# Swapping residues in an antibody Fv against eL31

The target is the large ribosomal subunit protein eL31 from *Methanococcus maripaludis*.

Target sequence: MEEERIYTIPLRDVTNKSPTTKRAPRAIRAIREFLKKHMKSDIVKLDNTINEKVWERSLNKIPAKVRVKVVKEGDVVKATLVE

Starting Fv, VH then VL: VH: QVQLVQSGAEVKKPGSSVKVSCKASGYSIYRSATHWVRQAPGQGLEWMGVINLLLGNTDYNQRFKGRVTITADESTSTAYMELSSLRSEDTAVYYCARDVHGKSYQQYWGQGTLVTVSS VL: DIVMTQTPLSLSVTPGQPASISCRSSRSLLYVGGNTYLHWYLQKPGQSPQLLIYKVSNRAIGVPDRFSGSGSGTDFTLKISRVEAEDVGVYYCSQDYFFTLTFGQGTKLEIK

Computed backbone of the complex, before any changes:
Amino acid sequence: MEEERIYTIPLRDVTNKSPTTKRAPRAIRAIREFLKKHMKSDIVKLDNTINEKVWERSLNKIPAKVRVKVVKEGDVVKATLVE
Amino acid sequence: QVQLVQSGAEVKKPGSSVKVSCKASGYSIYRSATHWVRQAPGQGLEWMGVINLLLGNTDYNQRFKGRVTITADESTSTAYMELSSLRSEDTAVYYCARDVHGKSYQQYWGQGTLVTVSS
Amino acid sequence: DIVMTQTPLSLSVTPGQPASISCRSSRSLLYVGGNTYLHWYLQKPGQSPQLLIYKVSNRAIGVPDRFSGSGSGTDFTLKISRVEAEDVGVYYCSQDYFFTLTFGQGTKLEIK
């Protein structure tokens, strides 16, 4: 049975530190790096629902946070959007 | 109206390479996944790989043993699939397909590109 | 890694009669987040494939309501309540978890 976790990942640092054209790509990277750290894995796969949430409005209007459900299968972390 | 237009049919010799293009119009290729799928004559659909520029990910069907390279150019909204070391069994119609997310989920397919590998 | 198995591989149907196609995956498609990325496609003669059903039971835009999908876990079904002449072609199920896409073998539907 794989361990499931739910994380709320804040993205305000991406908004504050990134030029407007880079915010969406950097948000995706931030989510990936957060999960690598907290799940102790170098292999993170993000479901397209996370991608859709980050780009919902525009590349420079990213959400302040995303909430994800995460499962680790062997060395691979798989994440999908909760909301 | 999203359209995927693929490059034209090609005839290739064994051992050579082919690069098929897939140009998207109406929407940016950057935010969607582009899949490559082939169909040998009289056969079913075989997934070759995918590129998603936003996630920076490219994945391949391991059956091709590294012979496939999928790339994309955001500025021209064009995805490419290159298949190297061609064999006669690579004769097929090659399709690109793109997922579009919005008010409802939609998926668009290119018209297909016939690649014939003959000696 | 995931194998999708369709039955039957061929189906001959009288117009107006129902049709049913089964798809079985080699492992459960119920993954993290509760999503099941099981899709159905129709490839009409001489055409590119087109999406019919996504995520088990959702009809793609423009698809008539005589098409329905159901199932869970490893077992999924596409039903056509009343087959029409334009439904002829090859039907494929697929799964698409985390950027890997695999197809069933296809089911050819013909009119008697």
């Amino acid at each position: 049975m794989e361990e499931e976790r739910i994380y709320t990942i804040p993205l305000r640092d991406v908004t504050n530190k990134s030029p407007t054209t880079k915010r969406a790509p950097r948000a995706i990277r931030a989510i990936r790096e957060f999960l690598k750290k907290h799940m102790k894995s170098d292999i993170v796969k993000l479901d397209n629902t996370i991608n859709e949430k980050v780009w919902e409005r525009s590349l420079n209007k990213i959400p302040a946070k995303v909430r994800v459900k995460v499962v680790k299968e062997g060395d691979v972390v798989k994440a999908t959007l909760v909301e | 109206q999203v359209q995927l237009v693929q490059s034209g049919a090609e005839v290739k010799k064994p051992g050579s390479s082919v690069k098929v293009s897939c140009k998207a119009s109406g929407y940016s290729i950057y935010r969607s996944a582009t899949h490559w799928v082939r169909q040998a004559p009289g056969q079913g659909l075989e997934w070759m790989g995918v590129i998603n520029l936003l996630l920076g990910n490219t994945d391949y069907n391991q059956r091709f043993k590294g012979r496939v390279t999928i790339t994309a150019d955001e500025s021209t909204s064009t995805a490419y699939m290159e298949l190297s070391s061609l064999r006669s069994e690579d004769t097929a119609v090659y399709y690109c397909a793109r997922d579009v997310h919005g008010k409802s989920y939609q998926q668009y397919w290119g018209q297909g590109t016939l690649v014939t590998v003959s000696s | 890694d995931i194998v999708m198995t369709q039955t039957p591989l061929s189906l001959s149907v009288t117009p107006g009669q129902p049709a049913s196609i089964s798809c079985r995956s080699s492992r459960s498609l119920l993954y993290v987040g509760g999503n099941t990325y099981l899709h159905w496609y129709l490839q009409k003669p001489g055409q590119s494939p087109q999406l019919l059903i996504y995520k088990v039971s959702n009809r793609a835009i423009g698809v008539p309501d005589r098409f329905s999908g159901s199932g869970s876990g490893t077992d999924f079904t596409l039903k056509i309540s009343r087959v029409e002449a334009e439904d002829v072609g090859v039907y494929y199920c697929s799964q698409d978890y985390f950027f890997t896409l695999t197809f069933g073998q296809g089911t050819k539907l013909e009119i008697k």

The structures and the rankings below both come from computed interface predictions; no affinity has been measured.

## VH Lys103→Glu / VL Gly33→Asn

This variant ranks worse than the current lead, which here is the starting Fv, so neither swap is kept. Residues are numbered straight along each chain. VH Lys103, in CDR-H3, has no steady contact with the target. VL Gly33, in CDR-L1, only grazes target Lys69 and Thr80. After the swaps, the model does not place Glu103 or Asn33 reliably. With so little contact before and no dependable view after, the contacts don't explain the drop.

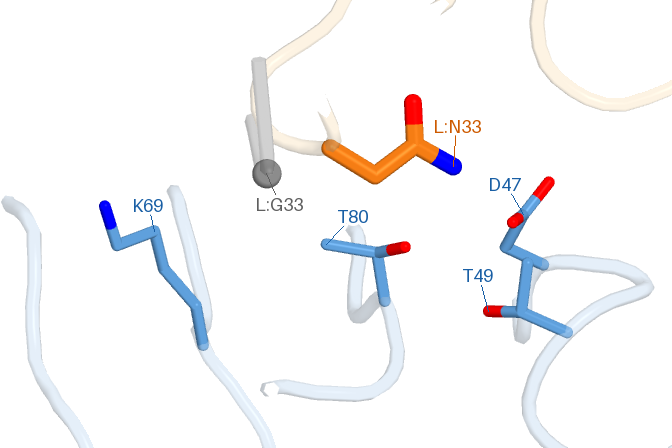
Close-up of VL Gly33→Asn with target Asp47, Thr49, Lys69 and Thr80; the old side chain is gray, the new one orange and the target's residues blue. Dashes in these pictures mark polar contacts in a single prediction; some don't hold up in repeat predictions, and the text doesn't count them.

## VL Tyr31→Lys / VL Tyr97→Asp

The modelled interface improves, and this variant becomes the current lead. Neither tyrosine has a steady target contact beforehand. Lys31, in CDR-L1, now forms a salt bridge with target Asp47 and packs against Asp47 and Thr49. Asp97, in CDR-L3, ends up near that same Asp47, where two negative charges should repel. The likely benefit is therefore Lys31's opposite charge, though the two swaps were not tested apart. The pose also shifts: VH His101 trades hydrogen bonds to Asn48 and Glu52 for one to Asn51, and VL Tyr37 now packs on Asn48 and Thr49.

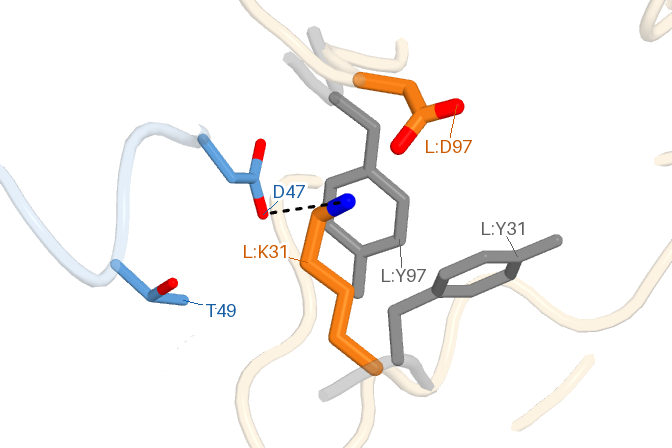
Close-up of VL Tyr31→Lys and Tyr97→Asp, with the old binder laid onto the new pose and target Asp47 and Thr49 drawn.

## VL Asp96→Ser / VL Asp97→Leu / VL Phe98→Leu

Predicted binding is weaker, and the current lead stays. All three positions are in CDR-L3. Phe98 starts out packed on target Lys45, Leu46, Asp47, Lys78 and Ala79. Leu98 keeps the backbone hydrogen bond to Asp47 but loses that side-chain packing. Leu97 gains packing on Thr49, and Ser96 gains a backbone hydrogen bond to Asn48. Elsewhere, the pose shifts and VL Lys31 loses its salt bridge with Asp47. Losing the broad aromatic contact and the charge pair plausibly outweighs the gains, but three swaps at once leave the blame shared.

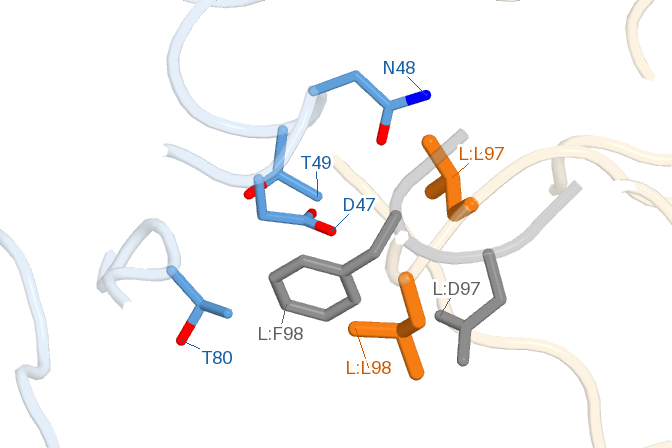
Close-up of VL Phe98→Leu and Asp97→Leu, with the old binder laid onto the new pose and target Asp47, Asn48, Thr49 and Thr80 drawn.

## VH Leu55→Phe / VL Phe98→Pro

The calculation strongly disfavors this pair, so the current lead is unchanged. VH Leu55, in CDR-H2, packs on target Ile28 and Leu46, and its backbone hydrogen-bonds to Arg32. VL Phe98 is the same broad contact as before. Neither new residue has a position that can be trusted. Proline is smaller than phenylalanine and not aromatic, so it probably cannot replace that packing. How much Phe55 adds to the loss is unknown.

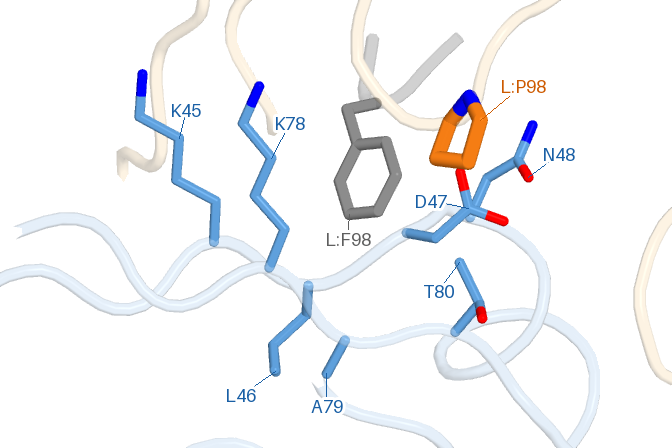
Close-up of VL Phe98→Pro with target Lys45, Leu46, Asp47, Asn48, Lys78, Ala79 and Thr80.

## VH Asp59→Trp / VL Phe98→Lys

This variant ranks far worse, and both swaps are dropped. In the current lead, VH Asp59 in CDR-H2 forms a salt bridge with target Lys45. Tryptophan is uncharged and cannot do that. On the light chain, Lys98 would bring a positive charge to a patch that already contains Lys45 and Lys78. Both changes look unfavorable on charge grounds, but the new contacts are too uncertain to show which matters more.

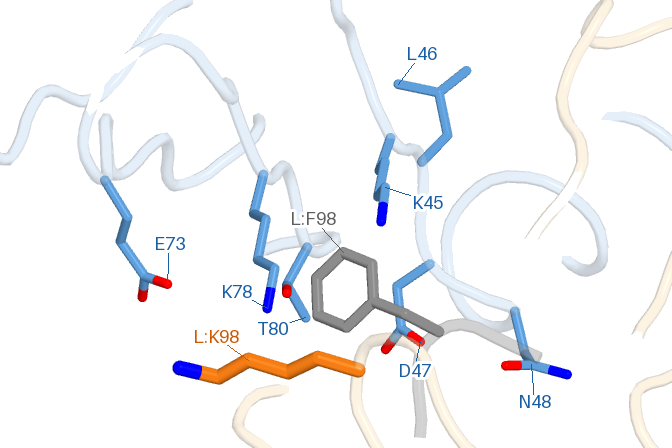
Close-up of VL Phe98→Lys, with the variant laid onto the earlier design's pose and target Lys45, Leu46, Asp47, Asn48, Glu73, Lys78 and Thr80 drawn.

## VL Lys31→His / VL Phe98→Leu

The modelled interface deteriorates badly, and the current lead holds. Lys31 has its salt bridge with target Asp47 to lose, and Phe98 its packing across Lys45, Leu46, Asp47, Lys78 and Ala79. Histidine is a less dependable positive charge than lysine, and leucine lacks the aromatic ring. Either could hurt. The model gives no firm placement for the replacements, so the damage can't be divided between them.

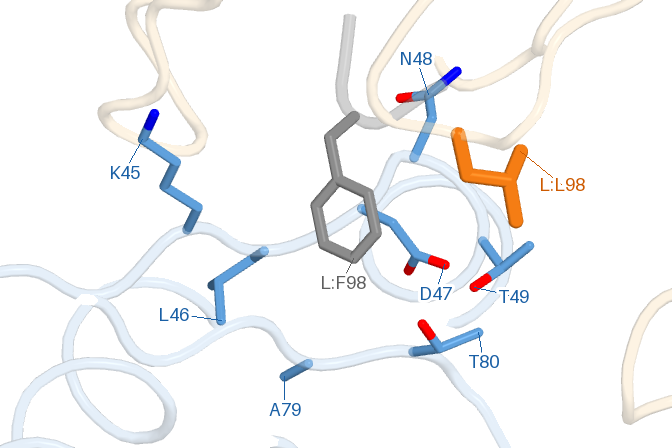
Close-up of VL Phe98→Leu with target Lys45, Leu46, Asp47, Asn48, Thr49, Ala79 and Thr80.

## VL Tyr37→Arg / VL Phe98→Asn

Predicted binding is weaker again, and neither swap is carried forward. VL Tyr37, in CDR-L1, packs on target Asn48, Thr49 and Glu52 and hydrogen-bonds to Glu52. Arginine might seem suited to a nearby glutamate, but no dependable contact appears for it. Asn98 is small and polar where Phe98 was large and aromatic, which probably costs packing. The share due to Arg37 stays open.

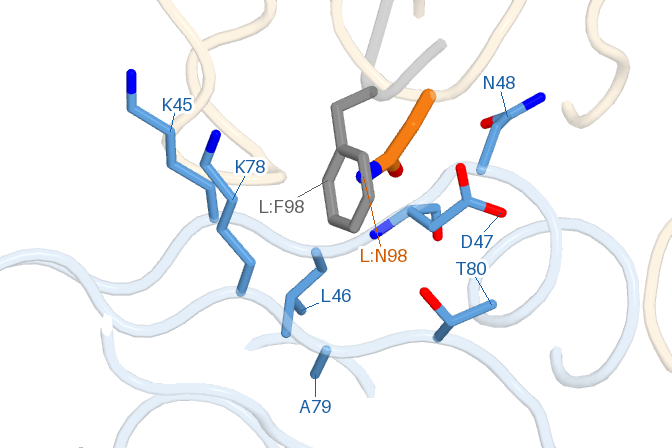
Close-up of VL Phe98→Asn with target Lys45, Leu46, Asp47, Asn48, Lys78, Ala79 and Thr80.

## VH Arg31→Gly / VH Gly102→Glu

The calculation barely separates this variant from the current lead, which stays in place. VH Arg31, in CDR-H1, packs on target Trp55, and Gly31 has no steady contact. In CDR-H3, Gly102 only grazes Trp55, whereas Glu102 packs on it. One contact with Trp55 seems to stand in for another. VH Ser104 also gains a hydrogen bond to Asn48, while VH His101 loses its bond to Asn51, in keeping with a result close to even.

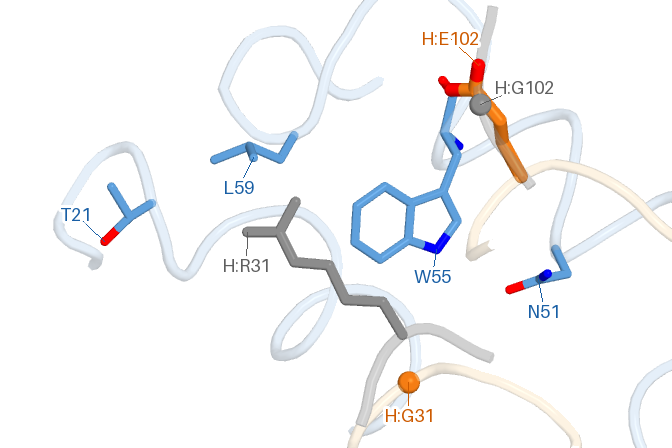
Close-up of VH Gly102→Glu and Arg31→Gly with target Thr21, Asn51, Trp55 and Leu59.

## VH Asp59→Trp / VL Asp97→His

This one ranks far worse, and the current lead is kept. Trp59 again replaces the aspartate that pairs with target Lys45, this time without any change at VL Phe98. Losing that charge pair is a reasonable suspect. His97 removes a negative charge from beside target Asp47, which might have been expected to help, yet the overall result is poor. Neither new side chain is placed with confidence, so the fault can't be assigned.

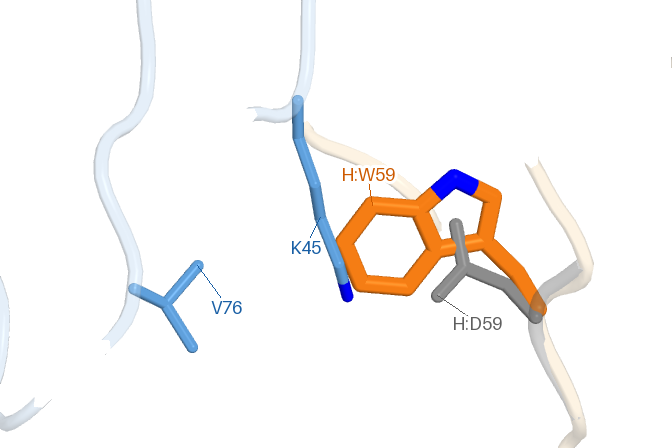
Close-up of VH Asp59→Trp, with the variant laid onto the earlier design's pose and target Lys45 and Val76 drawn.

## VH Asp59→Glu / VH His101→Tyr

Predicted binding is much weaker, so both swaps are dropped. Glu59 keeps the negative charge of Asp59 but is longer, so charge alone may not be enough opposite target Lys45. His101 hydrogen-bonds to target Asn51 in the current lead, and Tyr101 is bulkier. The modelled contacts of both replacements are unclear, which leaves either or both as possible causes.

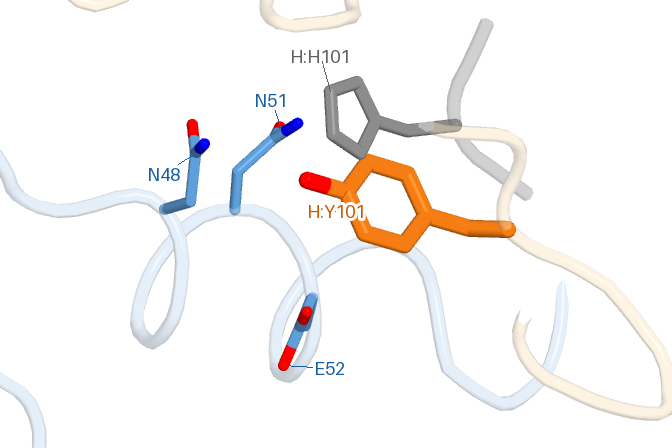
Close-up of VH His101→Tyr with target Asn48, Asn51 and Glu52.

## VH Gly56→Glu / VH His101→Lys

The calculation strongly favors this variant, which becomes the current lead. Gly56, in CDR-H2, only grazes target Arg32. Glu56 packs on Arg32 and forms a salt bridge with it. Lys101, by contrast, gives up the hydrogen bond to Asn51 and merely skims Glu52. The new opposite-charge pair at position 56 is the likelier source of the gain, though Lys101 came with it and was not tested alone.

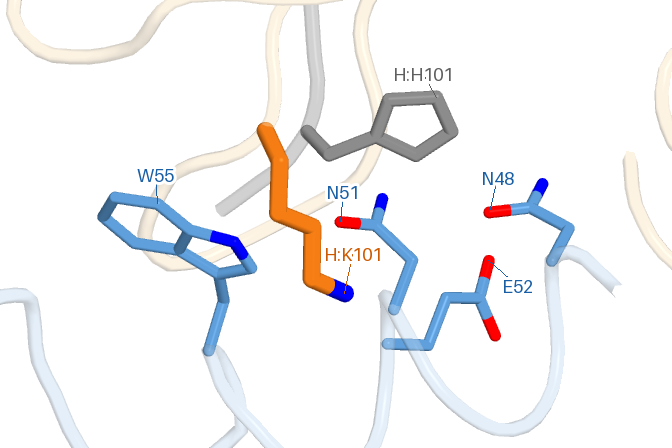
Close-up of VH His101→Lys with target Asn48, Asn51, Glu52 and Trp55.

## VL Lys31→Gln / VL Phe99→Thr

The modelled interface deteriorates sharply, and the current lead remains. Gln31 is neutral, so the salt bridge with target Asp47 disappears, although a hydrogen bond to Lys78 forms. Phe99, in CDR-L3, had packed on Asn48 and Asn51, while the much smaller Thr99 only grazes Lys45. The pose shifts too, and VH Glu56 loses its salt bridge with Arg32. Lost charge pairs and lost aromatic packing both fit the result, with no way to rank them.

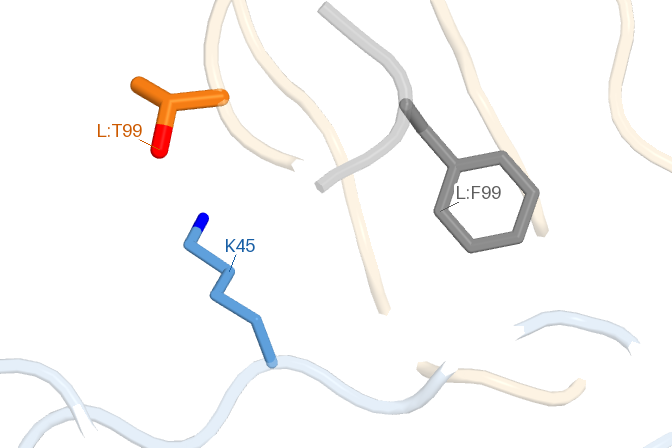
Close-up of VL Phe99→Thr, with the old binder laid onto the new pose and target Lys45 drawn.

## VH Arg31→Tyr / VL Val32→Pro

This variant ranks better and takes over as the current lead. Arg31 has no steady contact in the previous lead, while Tyr31 packs on target Pro25 and Trp55, a good match for an aromatic side chain. In CDR-L1, Val32 had packed on Lys69, Thr80 and Val82; Pro32 packs on Leu81 instead. VH Glu56 adds a salt bridge with Lys36, and VH Lys101 now packs on Trp55. VL Tyr37 loses its hydrogen bonds to Glu52 and the backbone of Thr49. Tyr31 offers the clearer explanation, but Pro32's share is not isolated.

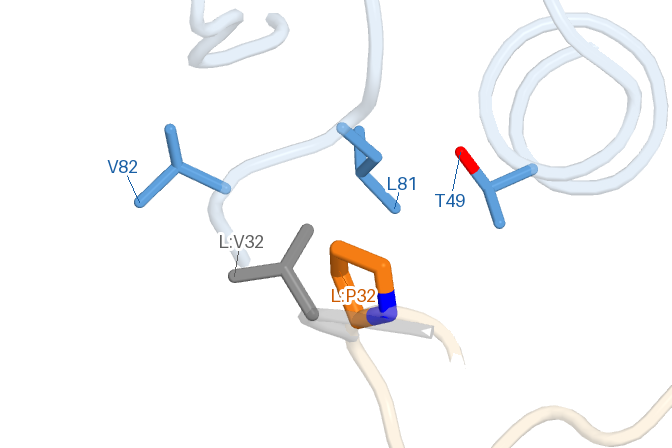
Close-up of VL Val32→Pro, with the old binder laid onto the new pose and target Thr49, Leu81 and Val82 drawn.

## VH Leu54→Glu / VL Pro32→Leu

The calculation disfavors this pair, and the current lead stays. VH Leu54, in CDR-H2, packs on target Pro25 and Ile28. Glu54 still packs on Ile28 and adds packing and a hydrogen bond to Trp55, but it loses Pro25. A charged side chain probably suits this greasy spot less well. Leu32 trades Leu81 for Lys69 and Val82, so it isn't short of contacts, and its part in the drop is unclear.

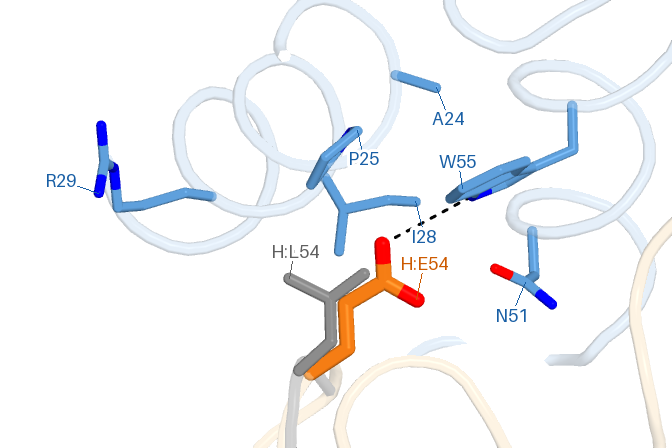
Close-up of VH Leu54→Glu with target Ala24, Pro25, Ile28, Arg29, Asn51 and Trp55.

## VH Asn52→Phe / VL Asn35→Ala / VL Tyr37→Phe

Predicted binding is stronger, and this variant becomes the current lead. VH Asn52, in CDR-H2, has no steady contact, whereas Phe52 packs on target Asn51. VL Phe37 keeps all of Tyr37's packing on Asn48, Thr49 and Glu52. Tyr37 was no longer hydrogen-bonding in the previous lead, so losing its hydroxyl probably costs little. Ala35 still touches Thr49 only lightly. Phe52's new packing is the most visible gain, but the three swaps were not separated.

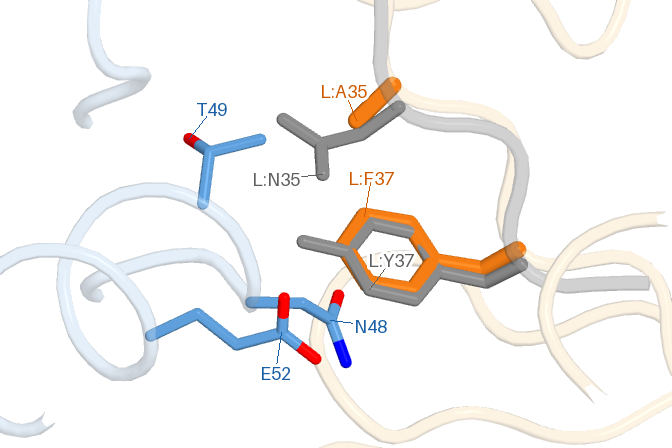
Close-up of VL Tyr37→Phe and Asn35→Ala with target Asn48, Thr49 and Glu52.

## The overall best design

The last variant is the best overall, and it ranks far better than the starting Fv. It carries VH Arg31→Tyr, Asn52→Phe, Gly56→Glu and His101→Lys, with VL Tyr31→Lys, Val32→Pro, Asn35→Ala, Tyr37→Phe and Tyr97→Asp.

Final Fv, VH then VL: VH: QVQLVQSGAEVKKPGSSVKVSCKASGYSIYYSATHWVRQAPGQGLEWMGVIFLLLENTDYNQRFKGRVTITADESTSTAYMELSSLRSEDTAVYYCARDVKGKSYQQYWGQGTLVTVSS VL: DIVMTQTPLSLSVTPGQPASISCRSSRSLLKPGGATFLHWYLQKPGQSPQLLIYKVSNRAIGVPDRFSGSGSGTDFTLKISRVEAEDVGVYYCSQDDFFTLTFGQGTKLEIK

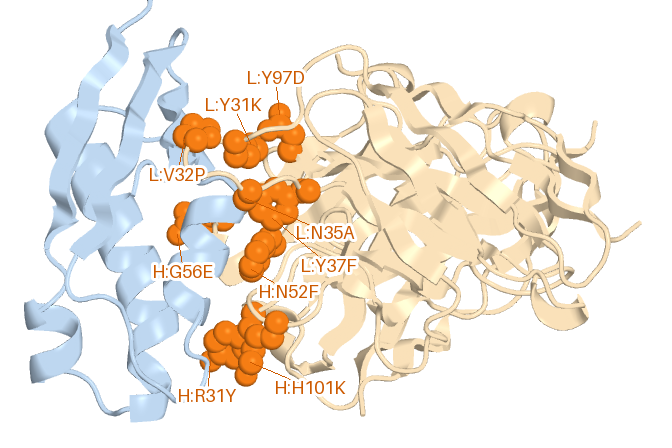
The whole final complex, with the target pale blue, the binder pale orange and the side chains that differ from the start shown as orange spheres.

## What this target wants from a binder

The predictions favor a large aromatic at VL 98, spread over Lys45, Leu46, Asp47, Lys78 and Ala79. Leucine, proline, lysine and asparagine all appear there only in variants that rank worse, though always alongside another swap. VL Phe99 also looks worth keeping, on the thinner evidence of one paired swap.

Charge should be matched residue by residue. The predictions favor a lysine at VL 31 facing Asp47, an aspartate at VH 59 facing Lys45, and a glutamate at VH 56 facing Arg32 and Lys36. Histidine and glutamine at VL 31, and tryptophan and even glutamate at VH 59, all sit in much weaker variants, again with partners. VL Asp97 is the puzzle: it lies near a like charge, yet the variants replacing it with leucine or histidine rank worse.

Around Pro25, Ile28 and Trp55, the favored side chains are greasy or aromatic: leucine at VH 54 and tyrosine at VH 31. Glutamate at VH 54 is best avoided. Leucine at VH 55 is the safe choice, since phenylalanine was tried only in a failing pair. An aromatic at VL 37 suits Asn48, Thr49 and Glu52, and the hydroxyl seems dispensable, while arginine there came with a worse rank.

Other positions are less settled. VH 101 appears with lysine in a much better variant and with tyrosine in a much worse one, each time beside another influential swap. Proline at VL 32 and phenylalanine at VH 52 belong to favored combinations, but neither has been tested on its own.